Side-chain replacements in a minibinder against a RelE/ParE family toxin

A phenylalanine on a β-strand lies at the heart of the site considered here, with a helix and several loops around it. It belongs to the target, a type II toxin-antitoxin system RelE/ParE family toxin from Bacteroidota. All structures and binding effects described are computed predictions, and none has been measured.

Target sequence: MVKKKRTVIWDTPAVDDLKEIYDYIKMDSLQAAQNVKSEILATTKILSSNPELFAVDLLKENNDGSNRAFFIYSYRIAYKITDDNILILRIRHTSREPEEY

Starting binder, 67 residues: QRFIEVDDDDDDDEEVERLIARIFKQLLKLLKKAKSKKQRKLYLQQAKQLAKNNSGLAPVFLAFLAQ

Here is the predicted structure of the unmutated complex.
Amino acid sequence: MVKKKRTVIWDTPAVDDLKEIYDYIKMDSLQAAQNVKSEILATTKILSSNPELFAVDLLKENNDGSNRAFFIYSYRIAYKITDDNILILRIRHTSREPEEY
Amino acid sequence: QRFIEVDDDDDDDEEVERLIARIFKQLLKLLKKAKSKKQRKLYLQQAKQLAKNNSGLAPVFLAFLAQ
Repeated sequence: MVKKKRTVIWDTPAVDDLKEIYDYIKMDSLQAAQNVKSEILATTKILSSNPELFAVDLLKENNDGSNRAFFIYSYRIAYKITDDNILILRIRHTSREPEEY
Repeated sequence: QRFIEVDDDDDDDEEVERLIARIFKQLLKLLKKAKSKKQRKLYLQQAKQLAKNNSGLAPVFLAFLAQ
């Protein structure tokens, strides 16, 4: 069986979310900012070979199983599986009440 | 507009397993501290998915639930 490997692509909002989160944490601790960023990037990297590792996103309406999410520390990362890609969509802090989309 | 391609490289399977285990342990901490029913549902669903896909985590998860 040939294992399919998908390219991880970041949507612009997700890139902006990560930068904003990194800069916010850095005001208090550079090392904490680096740790959060590093763990998010390491996790998105493993999705290329493990697209269904994390659960279906219950906040996504009309989800055919391709929209998924995971948690790193207090951050929720939403992503989508397509034929050739893993799309990183958004990053939100879990202190907010979860909202369907 | 989209950015960044993740490198297709030689991640050590042991390193990947350690990362998954760390993520799982973080989830259990979030689940234990969650006060919102909606948040508990989200964390529990994720923990179940990880335990299902990673057989080494199932005993840890069952032990957590038995508490």

In the starting model, binder Leu27, Leu30, Tyr43 and Gln46 surround that phenylalanine, Phe71. The binder's first helix lies against the target helix bearing Glu39 and Ile46, while its second follows the target loops around Ala55 and Pro98. Each variant modifies the working design, the best binder so far, and is compared with it.

Tyrosine in place of Ile23, together with histidine in place of Lys38, is strongly disfavored by the calculation. Binder Ile23, in the first helix, sits among target Thr43, Phe54 and Ile72. Lys38, in the second, rests on target Pro98, hydrogen-bonds to its backbone and forms a salt bridge with Glu100. The variant cannot be placed reliably, so crowding by the ring and loss of charge remain unseparated possibilities.

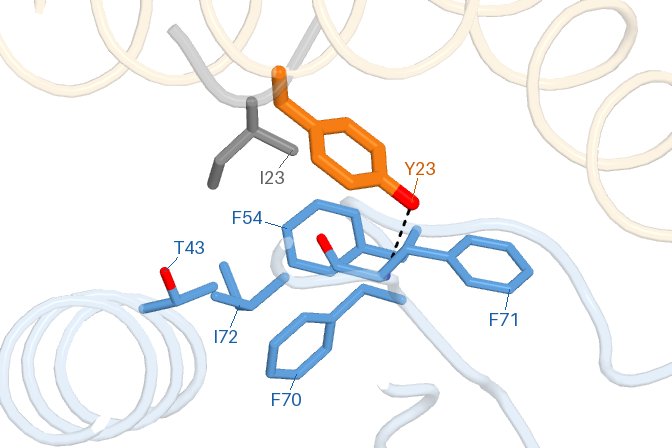
Tyrosine in place of Ile23 near target Thr43, Phe54 and Ile72, with the old side chain gray, the new one orange and target residues blue. Each close-up shows one of several predicted models, with close polar atoms joined by dashes; a bond that most other predictions lack is treated as absent in the text.

Arginine in place of Lys38 is inferior by the score. It pairs with target Glu97 but gives up Glu100 and Pro98, and binder Gln39 and Leu42 also lose their packing against Pro98. Positive charge alone apparently does not reproduce the fit of lysine to this loop.

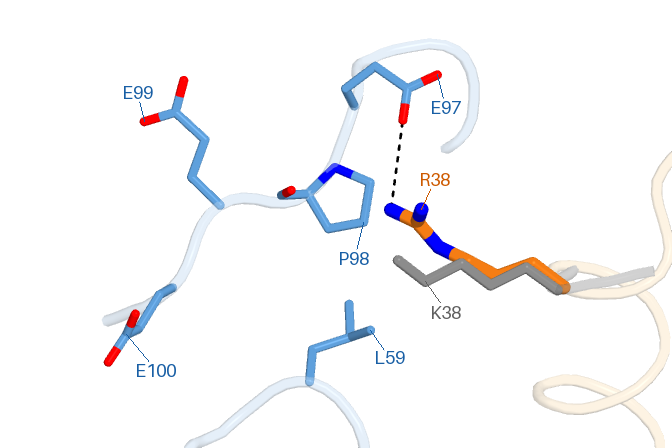
Arginine in place of Lys38, beside target Glu97, Pro98 and Glu100.

The calculation heavily disfavors arginine in place of Lys38 combined with tyrosine in place of Gln46. From the second helix, Gln46 hydrogen-bonds to the backbone of target Ala55 and Ala69 and touches Phe71. No dependable pose emerges. Since arginine alone costs less, exchanging this amide for a bulky ring probably adds to the damage.

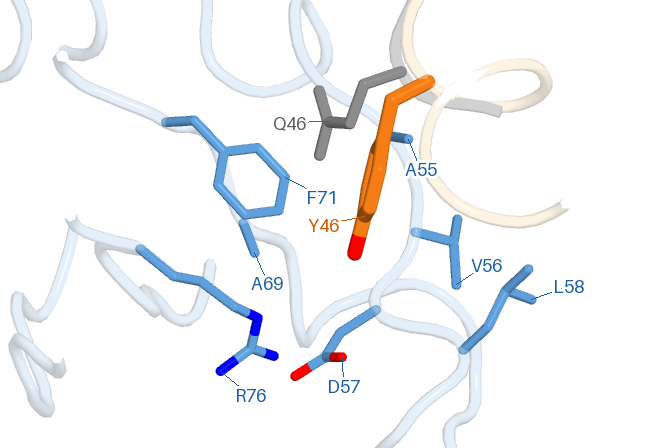
Tyrosine in place of Gln46, among target Ala55, Ala69 and Phe71.

Isoleucine in place of Leu19 leaves the score essentially level and is not kept. This first-helix position still meets target Ala42 and Ile46 and adds Thr43, which binder Ile23 relinquishes. Either aliphatic shape seems to suit the target helix.

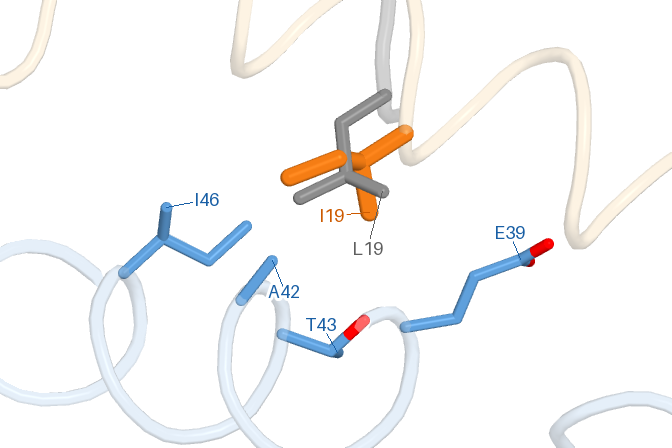
Isoleucine in place of Leu19, with target Ala42, Thr43 and Ile46.

With tryptophan in place of Asp8, the variant is inferior by the score. The aspartate, in a binder loop, forms a salt bridge with target Lys5, whereas the indole only grazes Lys5 and Lys45. The large ring seems to find nowhere to bury itself.

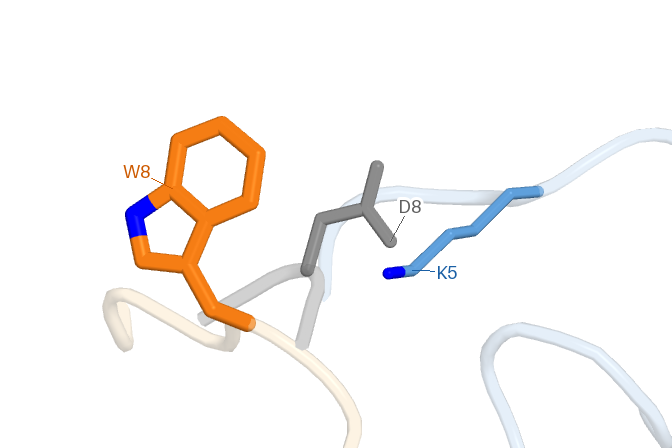
Tryptophan in place of Asp8, near target Lys5.

Glutamine in place of Asp8 is neither favored nor disfavored, and the working design stands. The Lys5 salt bridge disappears here too, leaving a glancing contact with target Lys45. Both Asp8 variants also separate binder Ile4 from target Trp10, so the previous penalty more likely reflects tryptophan itself than either lost contact.

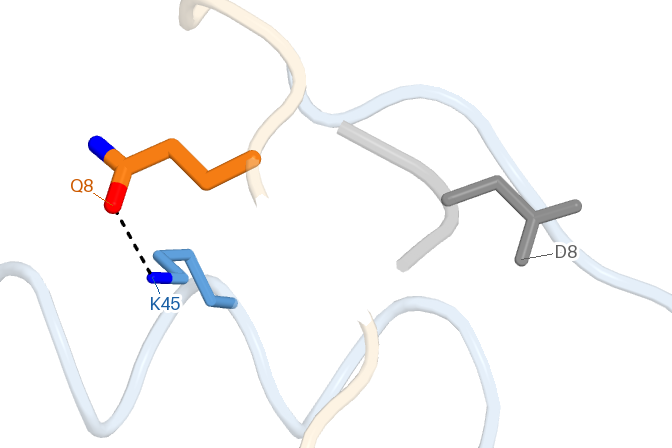
Glutamine in place of Asp8 near target Lys45, with the old binder superimposed on the new pose.

Glutamate in place of Lys38 is disfavored by the calculation. Of the lysine's hydrogen bond, packing and salt bridge, only a faint touch on target Pro98 remains. A carboxylate cannot donate that hydrogen bond and is plausibly repelled by target Glu97 and Glu100.

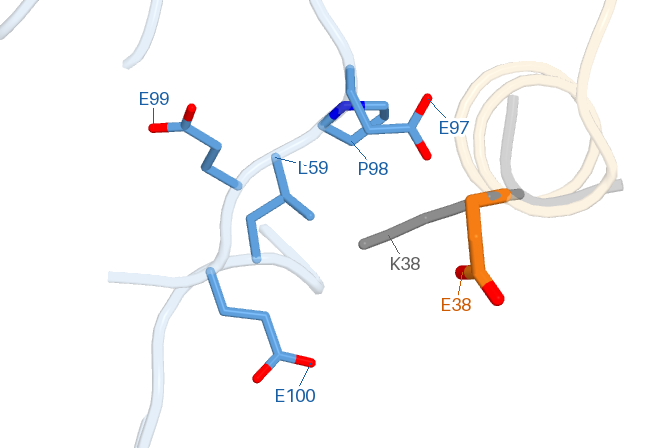
Glutamate in place of Lys38, with target Glu97, Pro98 and Glu100.

The score is about the same with tyrosine in place of Arg2, which is not adopted. In the binder's first strand, both side chains merely brush the target around Ile9, Trp10 and Thr12, suggesting little to gain or lose.

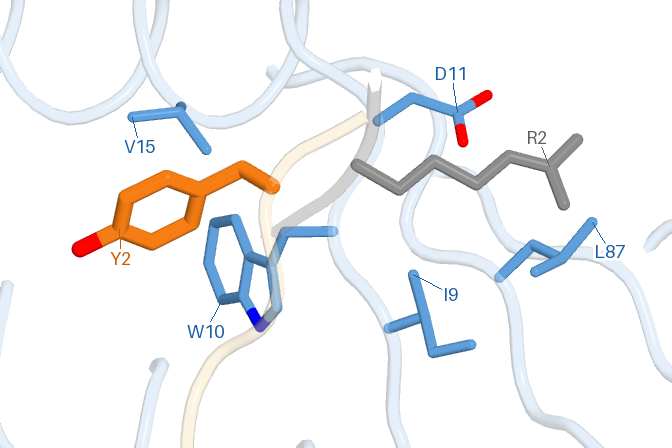
Tyrosine in place of Arg2, near target Ile9, Trp10 and Asp11.

Aspartate in place of Lys38, paired with isoleucine in place of Leu50, proves inferior by the score. Asp38 makes no lasting contact with the target. Further along the second helix, Ile50 keeps the leucine's contact with target Phe54 but loses Leu53. The result echoes glutamate at position 38, although either replacement could contribute.

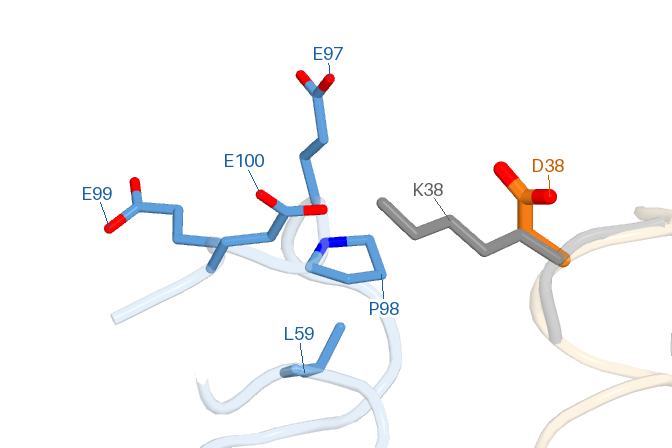
Aspartate in place of Lys38, beside target Pro98 and Glu100.

A variant with glutamate in place of Gln26 and isoleucine in place of Leu30 is far inferior by the score. In the working design's first helix, Gln26 hydrogen-bonds to the backbone of target Tyr73 and Leu30 leans on Phe71. The new pose is uncertain. Repulsion from target Glu39 and a poorly fitting β-branched side chain are both conceivable causes.

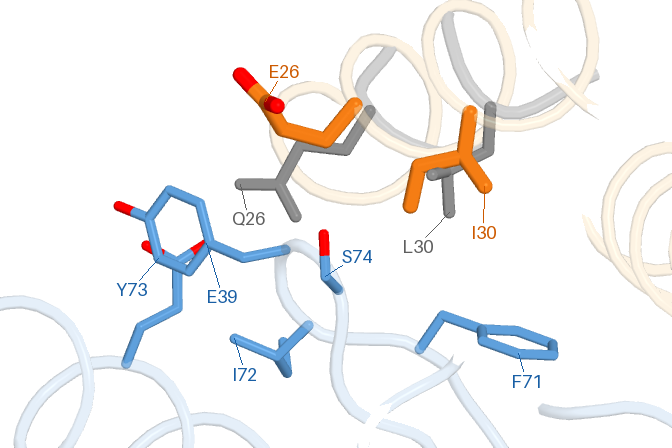
Glutamate in place of Gln26 and isoleucine in place of Leu30, with target Glu39, Phe71 and Tyr73.

The calculation disfavors alanine in place of Gln49. This second-helix glutamine hydrogen-bonds to the backbone of target Glu52 and lies against Phe54 and Ala55, while alanine scarcely reaches Ala55. Among other changes, binder Leu50 loses target Leu53. A methyl group appears too short to hold this loop, and it offers no hydrogen bond.

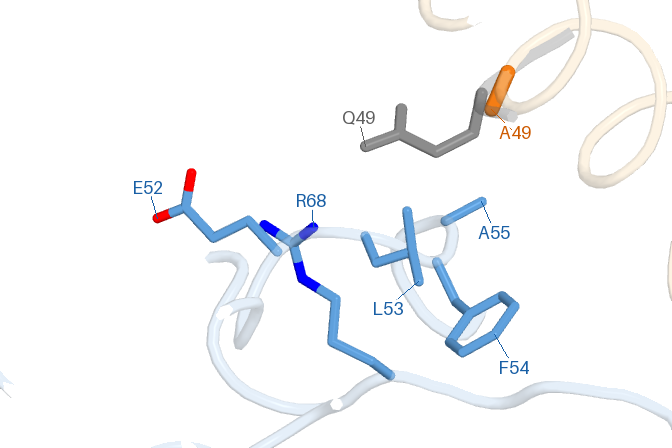
Alanine in place of Gln49, near target Glu52, Phe54 and Ala55.

Valine in place of Leu27, with tryptophan in place of Leu30, is sharply disfavored by the calculation. Both first-helix leucines cover target Phe71, and the variant yields no trustworthy arrangement of the complex. Shrinking one side chain while enlarging its neighbor may spoil the fit around the ring, but neither can be blamed individually.

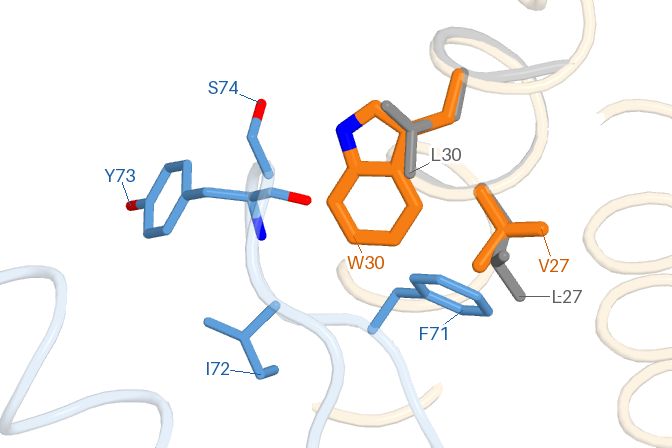
Valine in place of Leu27 and tryptophan in place of Leu30, overlaid on the earlier design's pose near target Phe71 through Ser74.

Arginine in place of Gln26 is superior by the score and enters the working design. Where glutamine bonded to the backbone of target Tyr73, arginine hydrogen-bonds to that residue, lies against it and forms a salt bridge with Glu39. Its length and charge probably let it serve both the aromatic and the acidic partner. Binder Glu5 also gains contacts with target Val8 and Trp10, but these arose in earlier variants that brought no improvement.

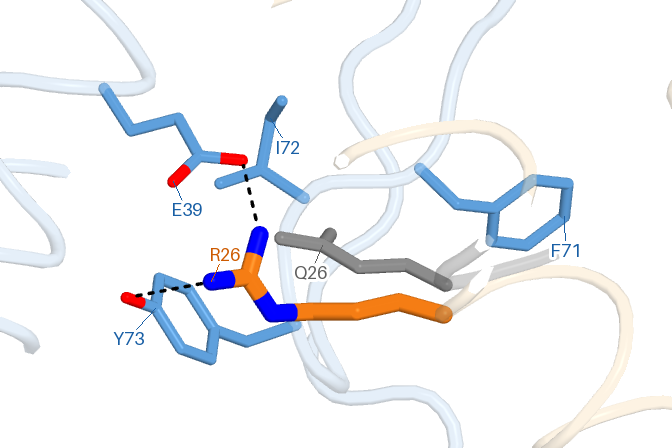
Arginine in place of Gln26, with target Glu39 and Tyr73.

Glutamine in place of Val16, together with arginine in place of Ala58, is favored by the calculation, and both are carried forward. Gln16, in the first helix, touches target Ile46 as valine did. Position 58, in the third helix, has no persistent target contact before or after. The contacts do not explain the gain or show which replacement supplies it.

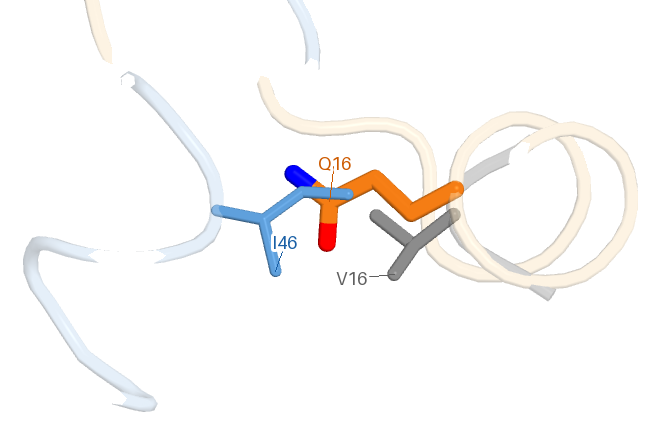
Glutamine in place of Val16, beside target Ile46.

Leucine in place of Asp7 and leucine in place of Tyr43 together make no appreciable difference to the score, and neither is retained. Loop position 7 still only skims target Lys45, and Leu43 preserves the second helix's contact with Phe71. Added packing elsewhere, including binder Leu30 against target Ser74, brings no evident net benefit.

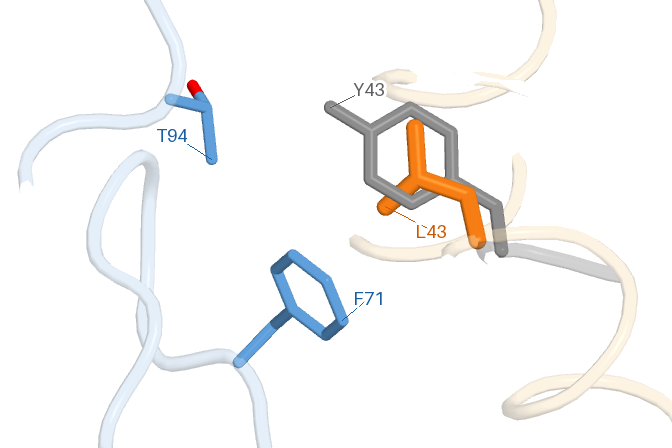
Leucine in place of Tyr43, near target Phe71 and Thr94.

Arginine in place of Ile20 is greatly inferior by the score. The first-helix isoleucine nestles against target Ile46 and Leu53, whereas arginine makes only marginal contact with Ile46 and Asn50. The binder shifts, its Gln16 leaving target Ile46 and its Ile23 leaving Phe54. A long, charged side chain appears ill suited to this hydrophobic patch, despite new contacts from binder Leu19 and Arg22.

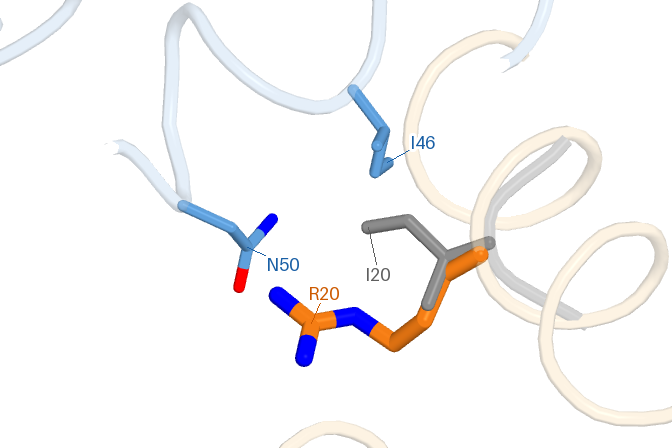
Arginine in place of Ile20 near target Ile46 and Asn50, with the old binder superimposed on the new pose.

The best design overall carries glutamine in place of Val16, arginine in place of Gln26 and arginine in place of Ala58. It is far superior to the start by the score, and its interface is predicted with confidence.

Final binder: QRFIEVDDDDDDDEEQERLIARIFKRLLKLLKKAKSKKQRKLYLQQAKQLAKNNSGLRPVFLAFLAQ

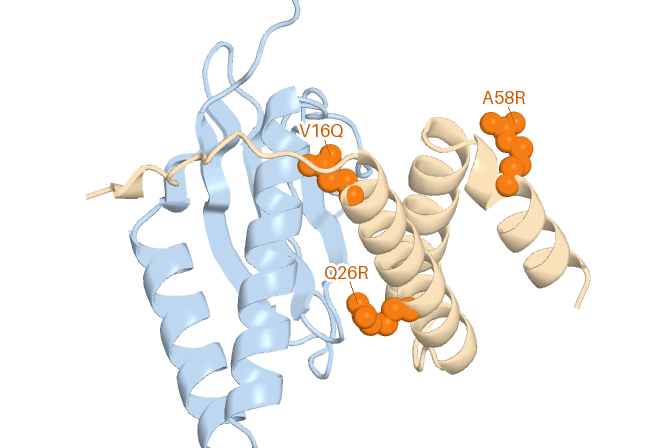
The whole final complex, with the target pale blue, the binder pale orange and the side chains that differ from the start as orange spheres.

Against this target, the predictions favor a hydrophobic first-helix face flanked by well-placed polar groups. Binder Ile20 and Ile23 cover the patch formed by target Ile46, Leu53, Phe54 and Ile72, while Leu27 and Leu30 cover Phe71. On the second helix, Gln46 and Gln49 supply amides that reach the target backbone. The case for keeping positions 23, 27, 30 and 46 rests on contacts and combined replacements only. Two basic residues are preferred: arginine at 26, facing target Glu39 and Tyr73, and specifically lysine at 38, facing Pro98 and Glu100.

The predictions argue against arginine at binder position 20, arginine or an acid at 38, alanine at 49 and tryptophan at 8. They leave room for tyrosine at 2, glutamine at 8, isoleucine at 19 and paired leucines at 7 and 43, and they support Gln16 and Arg58 as a pair, for reasons the interface does not reveal.